# Antibody Fv design against an Lrp/AsnC family regulator

The target, an Lrp/AsnC family transcriptional regulator from Actinomycetota, presents a surface where leucine, methionine and proline lie among acidic and basic side chains. A binder has to cover the nonpolar patches without burying the neighboring charges unpaired. All structures described here, and all gains, losses and ties, are computed rather than measured.

Target sequence: MVRAYVLIKVESGRTRDIIELLRELPTVERADSVTGPIDIIALVNADDPRALADLIFRSVQTMQGVKETDTRIVVDG

Starting Fv: VH: EVQLVESGGGLVKPGGSLKLSCAASGFSVSELWMSWVRQSPEKRLEWVAEVRPDGDRKYYPDTLTGRFTISRDNAKNTLYLEMTSLRSEDTAMYYCASRGLTRDYWGQGTLVTVSA VL: DIVMTQSPSSLAVSVGEKVTMSCRSSQSLLRELLGKNLLAWFQQKPGQSPKMLIYWASDRASGVPDRFTGSGSGTDFTLTISSVQAEDLAVYYCKQSYRGITFGGGTKLEIK

Predicted starting complex, target first:
Amino acid sequence: MVRAYVLIKVESGRTRDIIELLRELPTVERADSVTGPIDIIALVNADDPRALADLIFRSVQTMQGVKETDTRIVVDG
Amino acid sequence: EVQLVESGGGLVKPGGSLKLSCAASGFSVSELWMSWVRQSPEKRLEWVAEVRPDGDRKYYPDTLTGRFTISRDNAKNTLYLEMTSLRSEDTAMYYCASRGLTRDYWGQGTLVTVSA
Amino acid sequence: DIVMTQSPSSLAVSVGEKVTMSCRSSQSLLRELLGKNLLAWFQQKPGQSPKMLIYWASDRASGVPDRFTGSGSGTDFTLTISSVQAEDLAVYYCKQSYRGITFGGGTKLEIK
Repeated sequence: MVRAYVLIKVESGRTRDIIELLRELPTVERADSVTGPIDIIALVNADDPRALADLIFRSVQTMQGVKETDTRIVVDG
Repeated sequence: EVQLVESGGGLVKPGGSLKLSCAASGFSVSELWMSWVRQSPEKRLEWVAEVRPDGDRKYYPDTLTGRFTISRDNAKNTLYLEMTSLRSEDTAMYYCASRGLTRDYWGQGTLVTVSA
Repeated sequence: DIVMTQSPSSLAVSVGEKVTMSCRSSQSLLRELLGKNLLAWFQQKPGQSPKMLIYWASDRASGVPDRFTGSGSGTDFTLTISSVQAEDLAVYYCKQSYRGITFGGGTKLEIK
């Protein structure tokens, strides 16, 4: 299992919709709206690094309203 | 590396109770959605409970509400299903399940038989 | 509740033949903001627990051979096995996770 924080920028007015959609994904442990230059931080769990990449490229980045993602893999939690 | 092992099944009379356990390894039960799925003798699959990692929210089908309770013990890394007021139609193989994105994880199941 | 209907209930084919089976839902499984159909296919071999073959209607799970293909969108979904092998003897289930979780009744595949 690989854990990661995904830092997400979204289109104006989309934060609630994207948080709710993220929380429906079985691999998303939590998703929170945050202050500062990033709109959402999600904590995710994937089978391996390839599965993590698939989650980011094929589900998170393709969500209508997601502008950017930045993924930080947990190395010591 | 991920492993789920169910236990606690057995023979019980109608109206009785059982508590099933699912010991997890290779991940924490707090990290993923955890579910119980049962399979009848007729081979029908039915979701019976799940719990989310966020906020410990629990979900049940309407037909089972009030009789089954899912819970987890993070310190023991174990998922539970408490079943009460058991009926003959609850006879099934009970699987513990969790899912990553590209694979699922299922235990081998534990058999519950409800019979007079 | 979302009802999942599978057909046929059973079929038998020879090794190397193509198999197609159907799964229909009582309402659309397309999560529009995600752009994915929340439909999965599972294989259960005799004496084993179910194993996911396909997620999001068309994506192969890890380790699943290329001969398994999922297709469809909305309410109509198909699992295709392009060249059946002896080890494909199983019951195949579809599952929706759009609202709650519901399984289809299964399609039993037998090898002649």

Binder residues carry H: or L: for the heavy or light chain, numbered sequentially along each, and target residues have no prefix. Each step modifies the parent sequence, meaning the best design so far.

## CDR-H3 and the flanking salt bridges

Step 1. Owing to H:F27→L, H:D54→E, H:G100→N and H:L101→N, the complex is predicted to weaken sharply. In the parent sequence, H:L101 in CDR-H3 rests against helical D54 and L55, and H:D54 in CDR-H2 pairs with R23, while the other two positions only graze the target. The variant cannot be placed reliably, so its contacts are unknown. A polar asparagine may be a poor partner for L55.

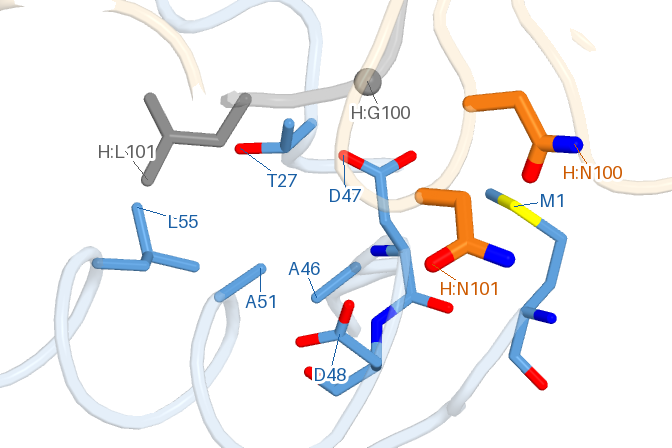
H:L101→N and H:G100→N overlaid on the parent pose near T27, D47 and L55, with old side chains gray, new ones orange and target residues blue. Throughout, dashed lines are the polar contacts of just the one model drawn; only those that persist from model to model count as bonds in the text.

Step 2. Note that L:R31→Y with L:D59→W is expected to weaken the complex greatly. L:R31 in CDR-L1 lies against L21 and forms a salt bridge with E24, and L:D59 in CDR-L2 forms another with R58. Neutral aromatics can replace neither charge pair, which may be why no dependable binding mode emerges.

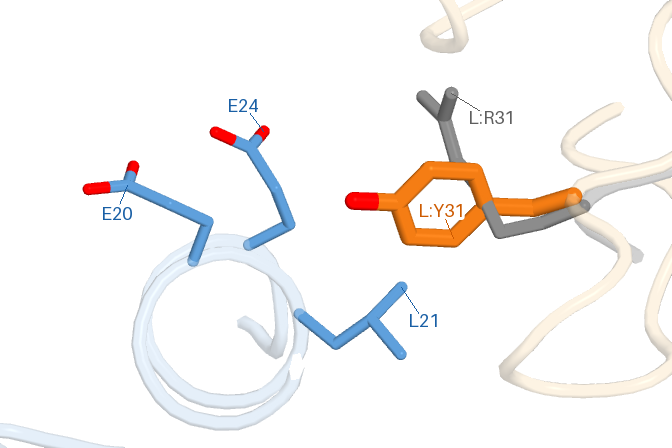
L:R31→Y beside E20, L21 and E24.

## CDR-L1 and CDR-H1

Step 3. Placing H:F27→Y, H:G100→P, L:R31→G and L:L33→E in the binding region strongly disfavors predicted binding. The variant's orientation is uncertain, and there are several possible causes. Glycine cannot bridge to E24, glutamate puts a charge where L:L33 lies against Q64, and proline restricts the CDR-H3 backbone.

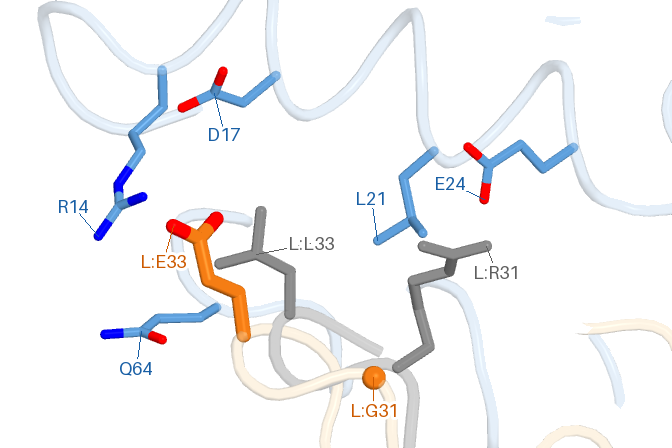
L:L33→E and L:R31→G overlaid on the parent pose near D17, L21, E24 and Q64.

Step 4. Carrying H:E31→I and L:L34→F, the binder forms a stronger modelled interaction than the parent sequence. H:I31 gives up a salt bridge with R3 and a backbone hydrogen bond to N45, and packs against the strand residues E29 and N45. L:F34 keeps S59 and M63 and exchanges L21 for L25, plausibly filling this nonpolar patch more fully. Elsewhere H:F27 settles onto M1, and H:T102 loses its hydrogen bonds to D47. Either replacement could be responsible for the gain, and both are carried forward.

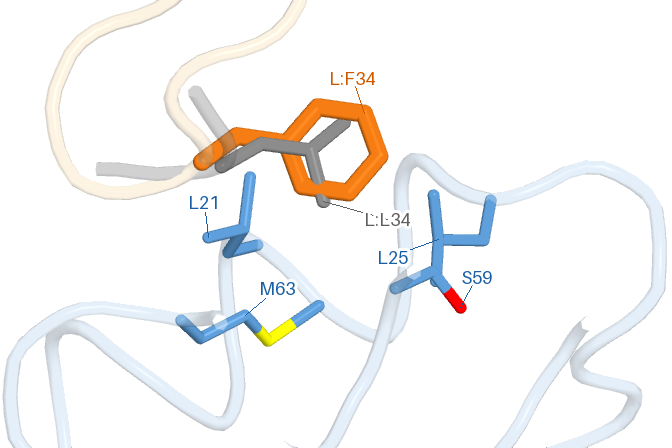
L:L34→F among L21, L25, S59 and M63.

Step 5. Against the target, the variant with H:I31→S and H:D54→Y is predicted to perform far worse than the parent sequence. Serine only brushes E29, the tyrosine hardly reaches R30, and L:R31 loses its packing with L21. Since H:D54 already makes little contact in this parent, the lost isoleucine packing is the likelier cause.

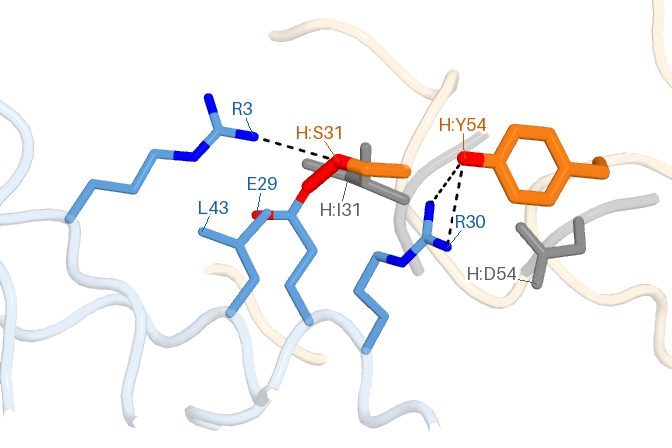
H:I31→S and H:D54→Y near R3, E29 and R30, with the parent overlaid on the new pose.

## CDR-H3 and the adjoining light chain

Step 6. The combination of H:L32→T, H:G100→L, H:R103→G and L:L33→Q is expected to weaken binding severely. H:T32 trades M1 for a hydrogen bond to the P26 backbone, and H:L100 takes over M1. L:Q33 keeps the backbone bond to Q64 but packs against L21 instead of D17 and Q64. H:G103 leaves D47, and H:L101 loses D54. The new contacts apparently fail to repay these losses.

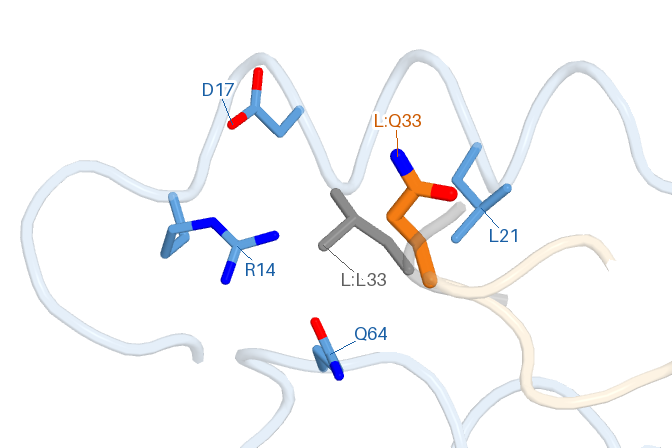
L:L33→Q near R14, D17, L21 and Q64.

Step 7. Owing to H:D54→Y and H:L101→Y, the modelled complex weakens. H:Y54 meets E29 with packing and a hydrogen bond. H:Y101 keeps D54 and L55, adds T27 and A51, and hydrogen bonds to D54. Only the contact of H:F27 with M1 is lost, so the contacts do not readily explain the decline.

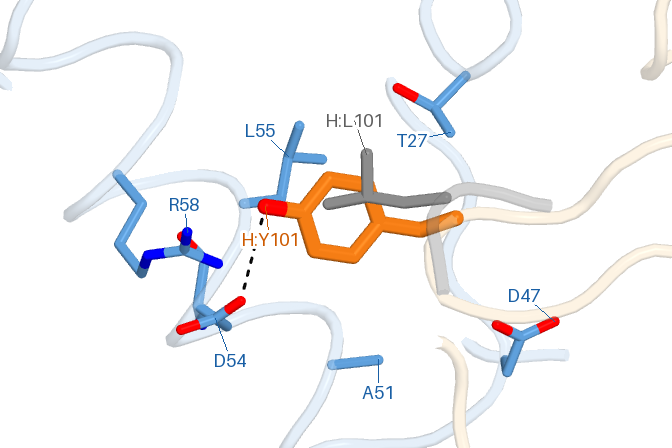
H:L101→Y among T27, A51, D54 and L55.

Step 8. Note that H:L101→Y with L:Y55→I is expected to strengthen the complex. Here the tyrosine simply covers D54 and L55, as leucine does. The framework replacement swaps a glancing contact with R58 for one with P26, while L:W56 gains packing against P26 and H:T102 regains a hydrogen bond to D47. The smaller L:I55 may let its neighbors seat better, although it is never tested alone. Both replacements join the parent sequence.

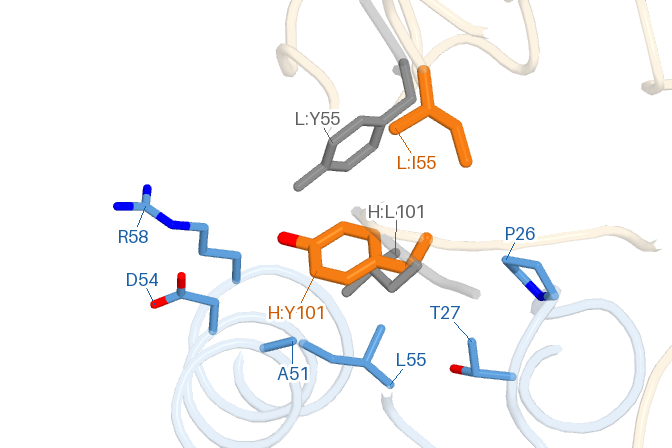
H:L101→Y and L:Y55→I near P26, D54, L55 and R58.

Step 9. Introducing H:R52→E, H:R99→F, L:L33→N and L:K36→Q into the binding region heavily disfavors computed binding. In the parent sequence, H:R99 and L:K36 hydrogen bond to the backbones of E24 and R58 respectively, and L:L33 lies against D17 and Q64. H:R52 sits close to the like-charged R23, but any relief from reversing that charge seems to be outweighed. No reliable arrangement is found for the variant.

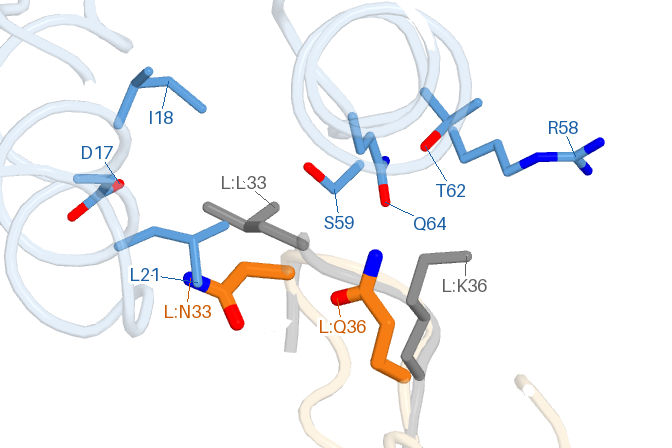
L:L33→N and L:K36→Q overlaid on the parent pose near D17, R58, S59 and Q64.

## CDR-H2 and the target's strands

Step 10. Carrying H:P53→Y, H:R103→K, H:Y105→W and L:W56→I, the binder is predicted to interact far more weakly than the parent sequence. These replacements alter H:P53 against E29, H:Y105 against M1 and D47, and the broad contact of L:W56 with L25, P26 and S59. H:R103 only skims D47. Losing the light-chain tryptophan could be costly, but without a trustworthy structure the cause stays open.

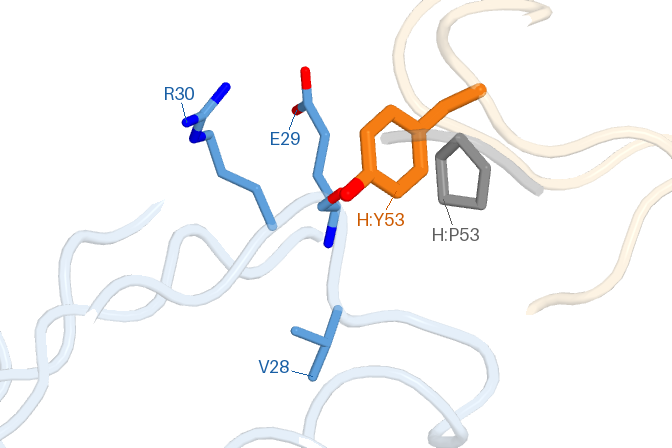
H:P53→Y overlaid on the parent pose beside V28, E29 and R30.

Step 11. Against the target, the variant with H:D54→Y and H:R57→E is computed to perform on par with the parent sequence. Aspartate leans on R30 alone, whereas tyrosine spans E29 and R30 and hydrogen bonds to R30. Neither H:R57 nor H:E57 holds a steady target contact. The added contacts bring no clear benefit, and the parent sequence stays.

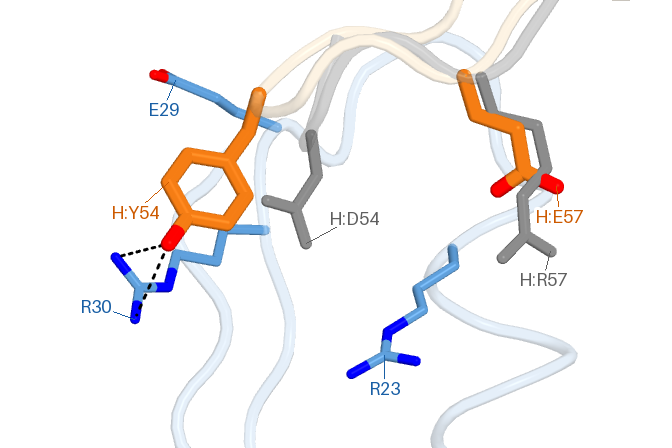
H:D54→Y and H:R57→E with R23, E29 and R30.

Step 12. H:I31→S with H:D54→Y, repeated on the current parent sequence, is expected to weaken binding greatly. This time H:S31 hydrogen bonds to E29 and, through its backbone, to N45, and H:Y54 also bonds to E29. Because the tyrosine is tolerated in step 11, serine is again the main suspect. Polar bonds seem a poor substitute for isoleucine's packing here.

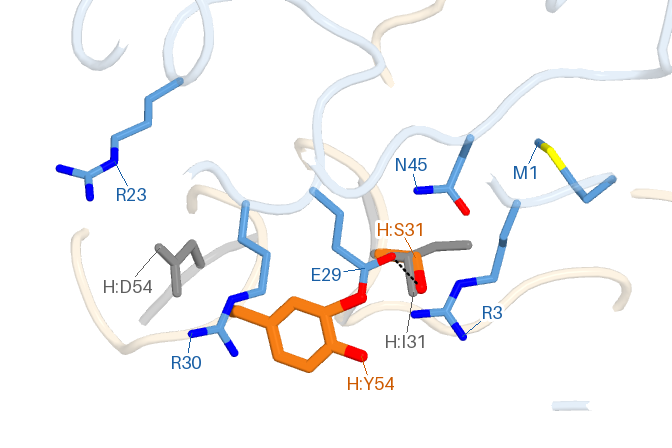
H:I31→S and H:D54→Y near E29, R30 and N45.

Step 13. Owing to H:L32→K, H:D54→Y, H:R57→E and H:Y105→A, the complex is predicted to strengthen. H:Y54 lies across E29 and R30 and hydrogen bonds to R3 and E29. H:K32 only grazes N45, H:E57 stays clear of the target, and H:A105 gives up M1 and D47. Nearby, H:I31 shifts from N45 to M1, and H:R52 bonds to the R23 backbone. Comparison with step 11 points to H:K32, H:A105 or both, perhaps acting indirectly on how the loops sit. All four replacements are kept.

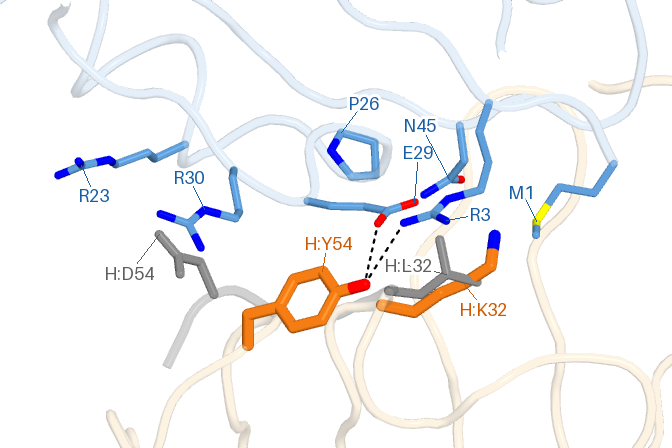
H:D54→Y and H:L32→K with R3, E29, R30 and N45.

## CDR-L1 on the helices, with the heavy-chain loops

Step 14. Note that H:Y101→R with L:L33→V is expected to weaken the complex severely. Arginine could in principle pair with D54, but it removes the ring that covers D54 and L55. Valine has less reach than leucine toward D17 and Q64. Either could matter, and the variant's position is too uncertain to tell.

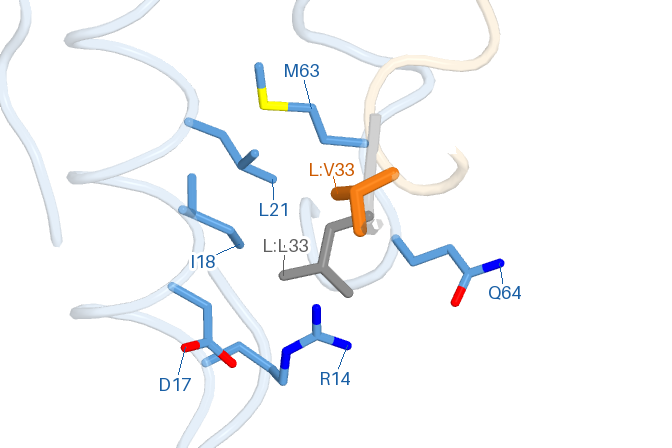
L:L33→V near D17, L21 and Q64.

Step 15. Within the binding region, H:Y54→N and L:R31→V strongly disfavor predicted binding. Asparagine is probably too short to reproduce tyrosine's contacts with R3, E29 and R30, and valine cannot form the E24 salt bridge. As with both earlier variants lacking L:R31, no settled complex results, although each carries other replacements too.

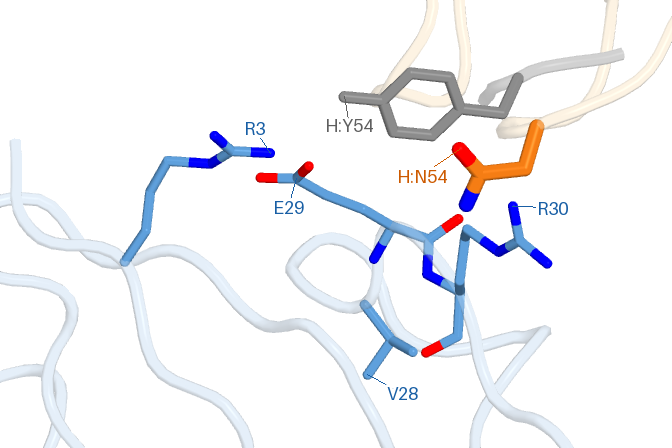
H:Y54→N overlaid on the parent pose near R3, E29 and R30.

Step 16. Carrying H:R52→P, H:Y101→S, L:F34→L and L:I55→V, the binder forms a far weaker modelled interaction than the parent sequence. It has no dependable placement. Proline removes the side chain that bonds to the R23 backbone, and serine offers little cover for D54 and L55. Leucine reduces the bulk facing L21, L25, S59 and M63, but the starting design accommodates it, and L:I55 scarcely meets P26. The heavy-chain replacements therefore look more damaging.

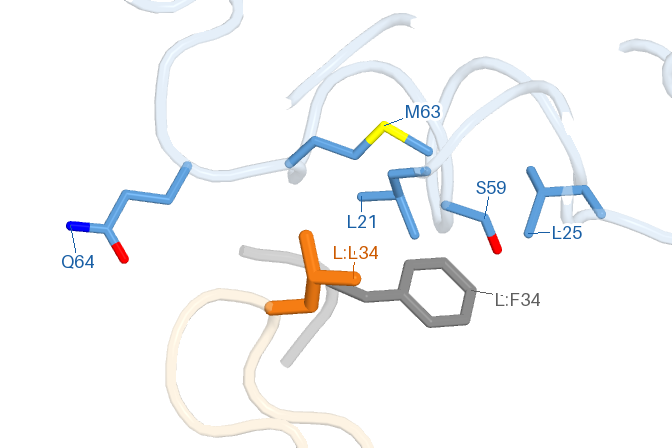
L:F34→L overlaid on the parent pose among L21, L25, S59 and M63.

Step 17. Against the target, the variant with H:K32→R and L:L33→H is predicted to fare much worse than the parent sequence. Its contacts cannot be assigned with confidence. The first replacement conserves charge at a marginal contact, so suspicion falls on the polar ring replacing leucine against D17 and Q64. An indirect effect of H:R32 remains possible.

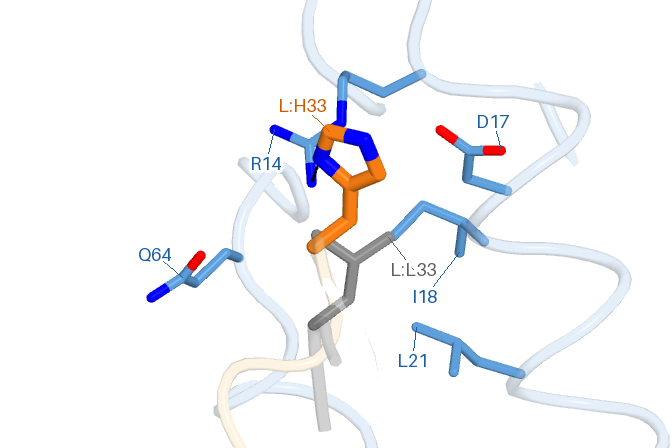
L:L33→H near D17, I18, L21 and Q64.

Step 18. H:T102→N with L:F34→R is expected to weaken binding sharply. H:T102 hydrogen bonds to D47 and rests against A51, a fit that asparagine may not preserve. Arginine would bring a charge among L21, L25 and M63, a plausible reason why the variant finds no convincing fit.

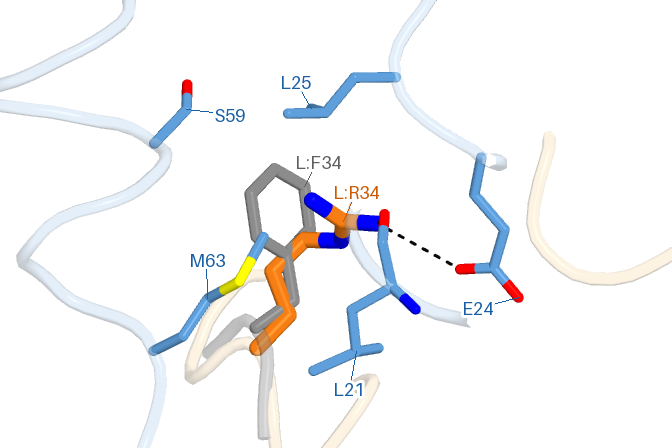
L:F34→R among L21, E24, L25, S59 and M63.

## The interface as a whole

The best design comes from step 13 and is predicted to bind far better than the start. It carries H:E31→I, H:L32→K, H:D54→Y, H:R57→E, H:L101→Y, H:Y105→A, L:L34→F and L:Y55→I, and its interface is modelled with confidence.

Final Fv: VH: EVQLVESGGGLVKPGGSLKLSCAASGFSVSIKWMSWVRQSPEKRLEWVAEVRPYGDEKYYPDTLTGRFTISRDNAKNTLYLEMTSLRSEDTAMYYCASRGYTRDAWGQGTLVTVSA VL: DIVMTQSPSSLAVSVGEKVTMSCRSSQSLLRELFGKNLLAWFQQKPGQSPKMLIIWASDRASGVPDRFTGSGSGTDFTLTISSVQAEDLAVYYCKQSYRGITFGGGTKLEIK

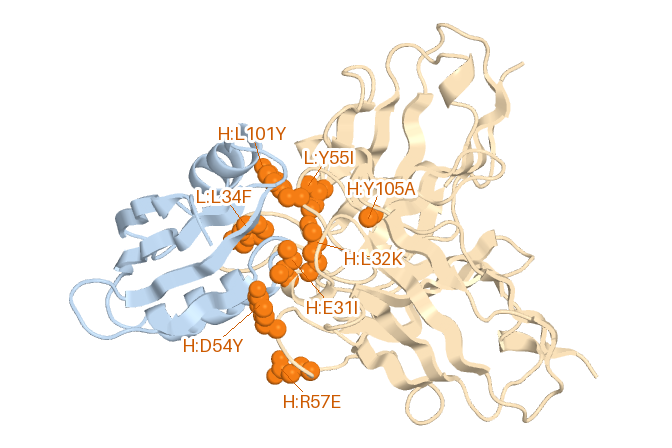
The whole final complex, with the target pale blue, the binder pale orange and side chains that differ from the start as orange spheres.

The predictions favor substantial nonpolar or aromatic side chains in three areas. L:F34 covers L21, L25 and M63, with L:L33 alongside at D17 and Q64. H:Y101 and L:W56 cover the helix bearing D54, L55 and S59. H:I31 and H:Y54 meet the strand around E29. The two tyrosines depend on context, since they lower predicted binding as a pair and appear in gains only with other replacements.

Around this packing, the favored design keeps complementary charges, with L:R31 at E24, L:D59 at R58 and H:R103 at D47. It also keeps hydrogen bonds from H:T102 to D47, and from H:R52 and L:K36 to the target backbone.

Every step changes several residues, so preferences at single positions remain inferences. With that limit, the predictions argue against removing the light-chain salt bridges, shrinking H:I31 to serine, replacing L:L33, or putting small polar or charged residues in place of H:Y101 or a charge in place of L:F34. Extra hydrogen bonds alone are a poor guide to predicted binding on this surface.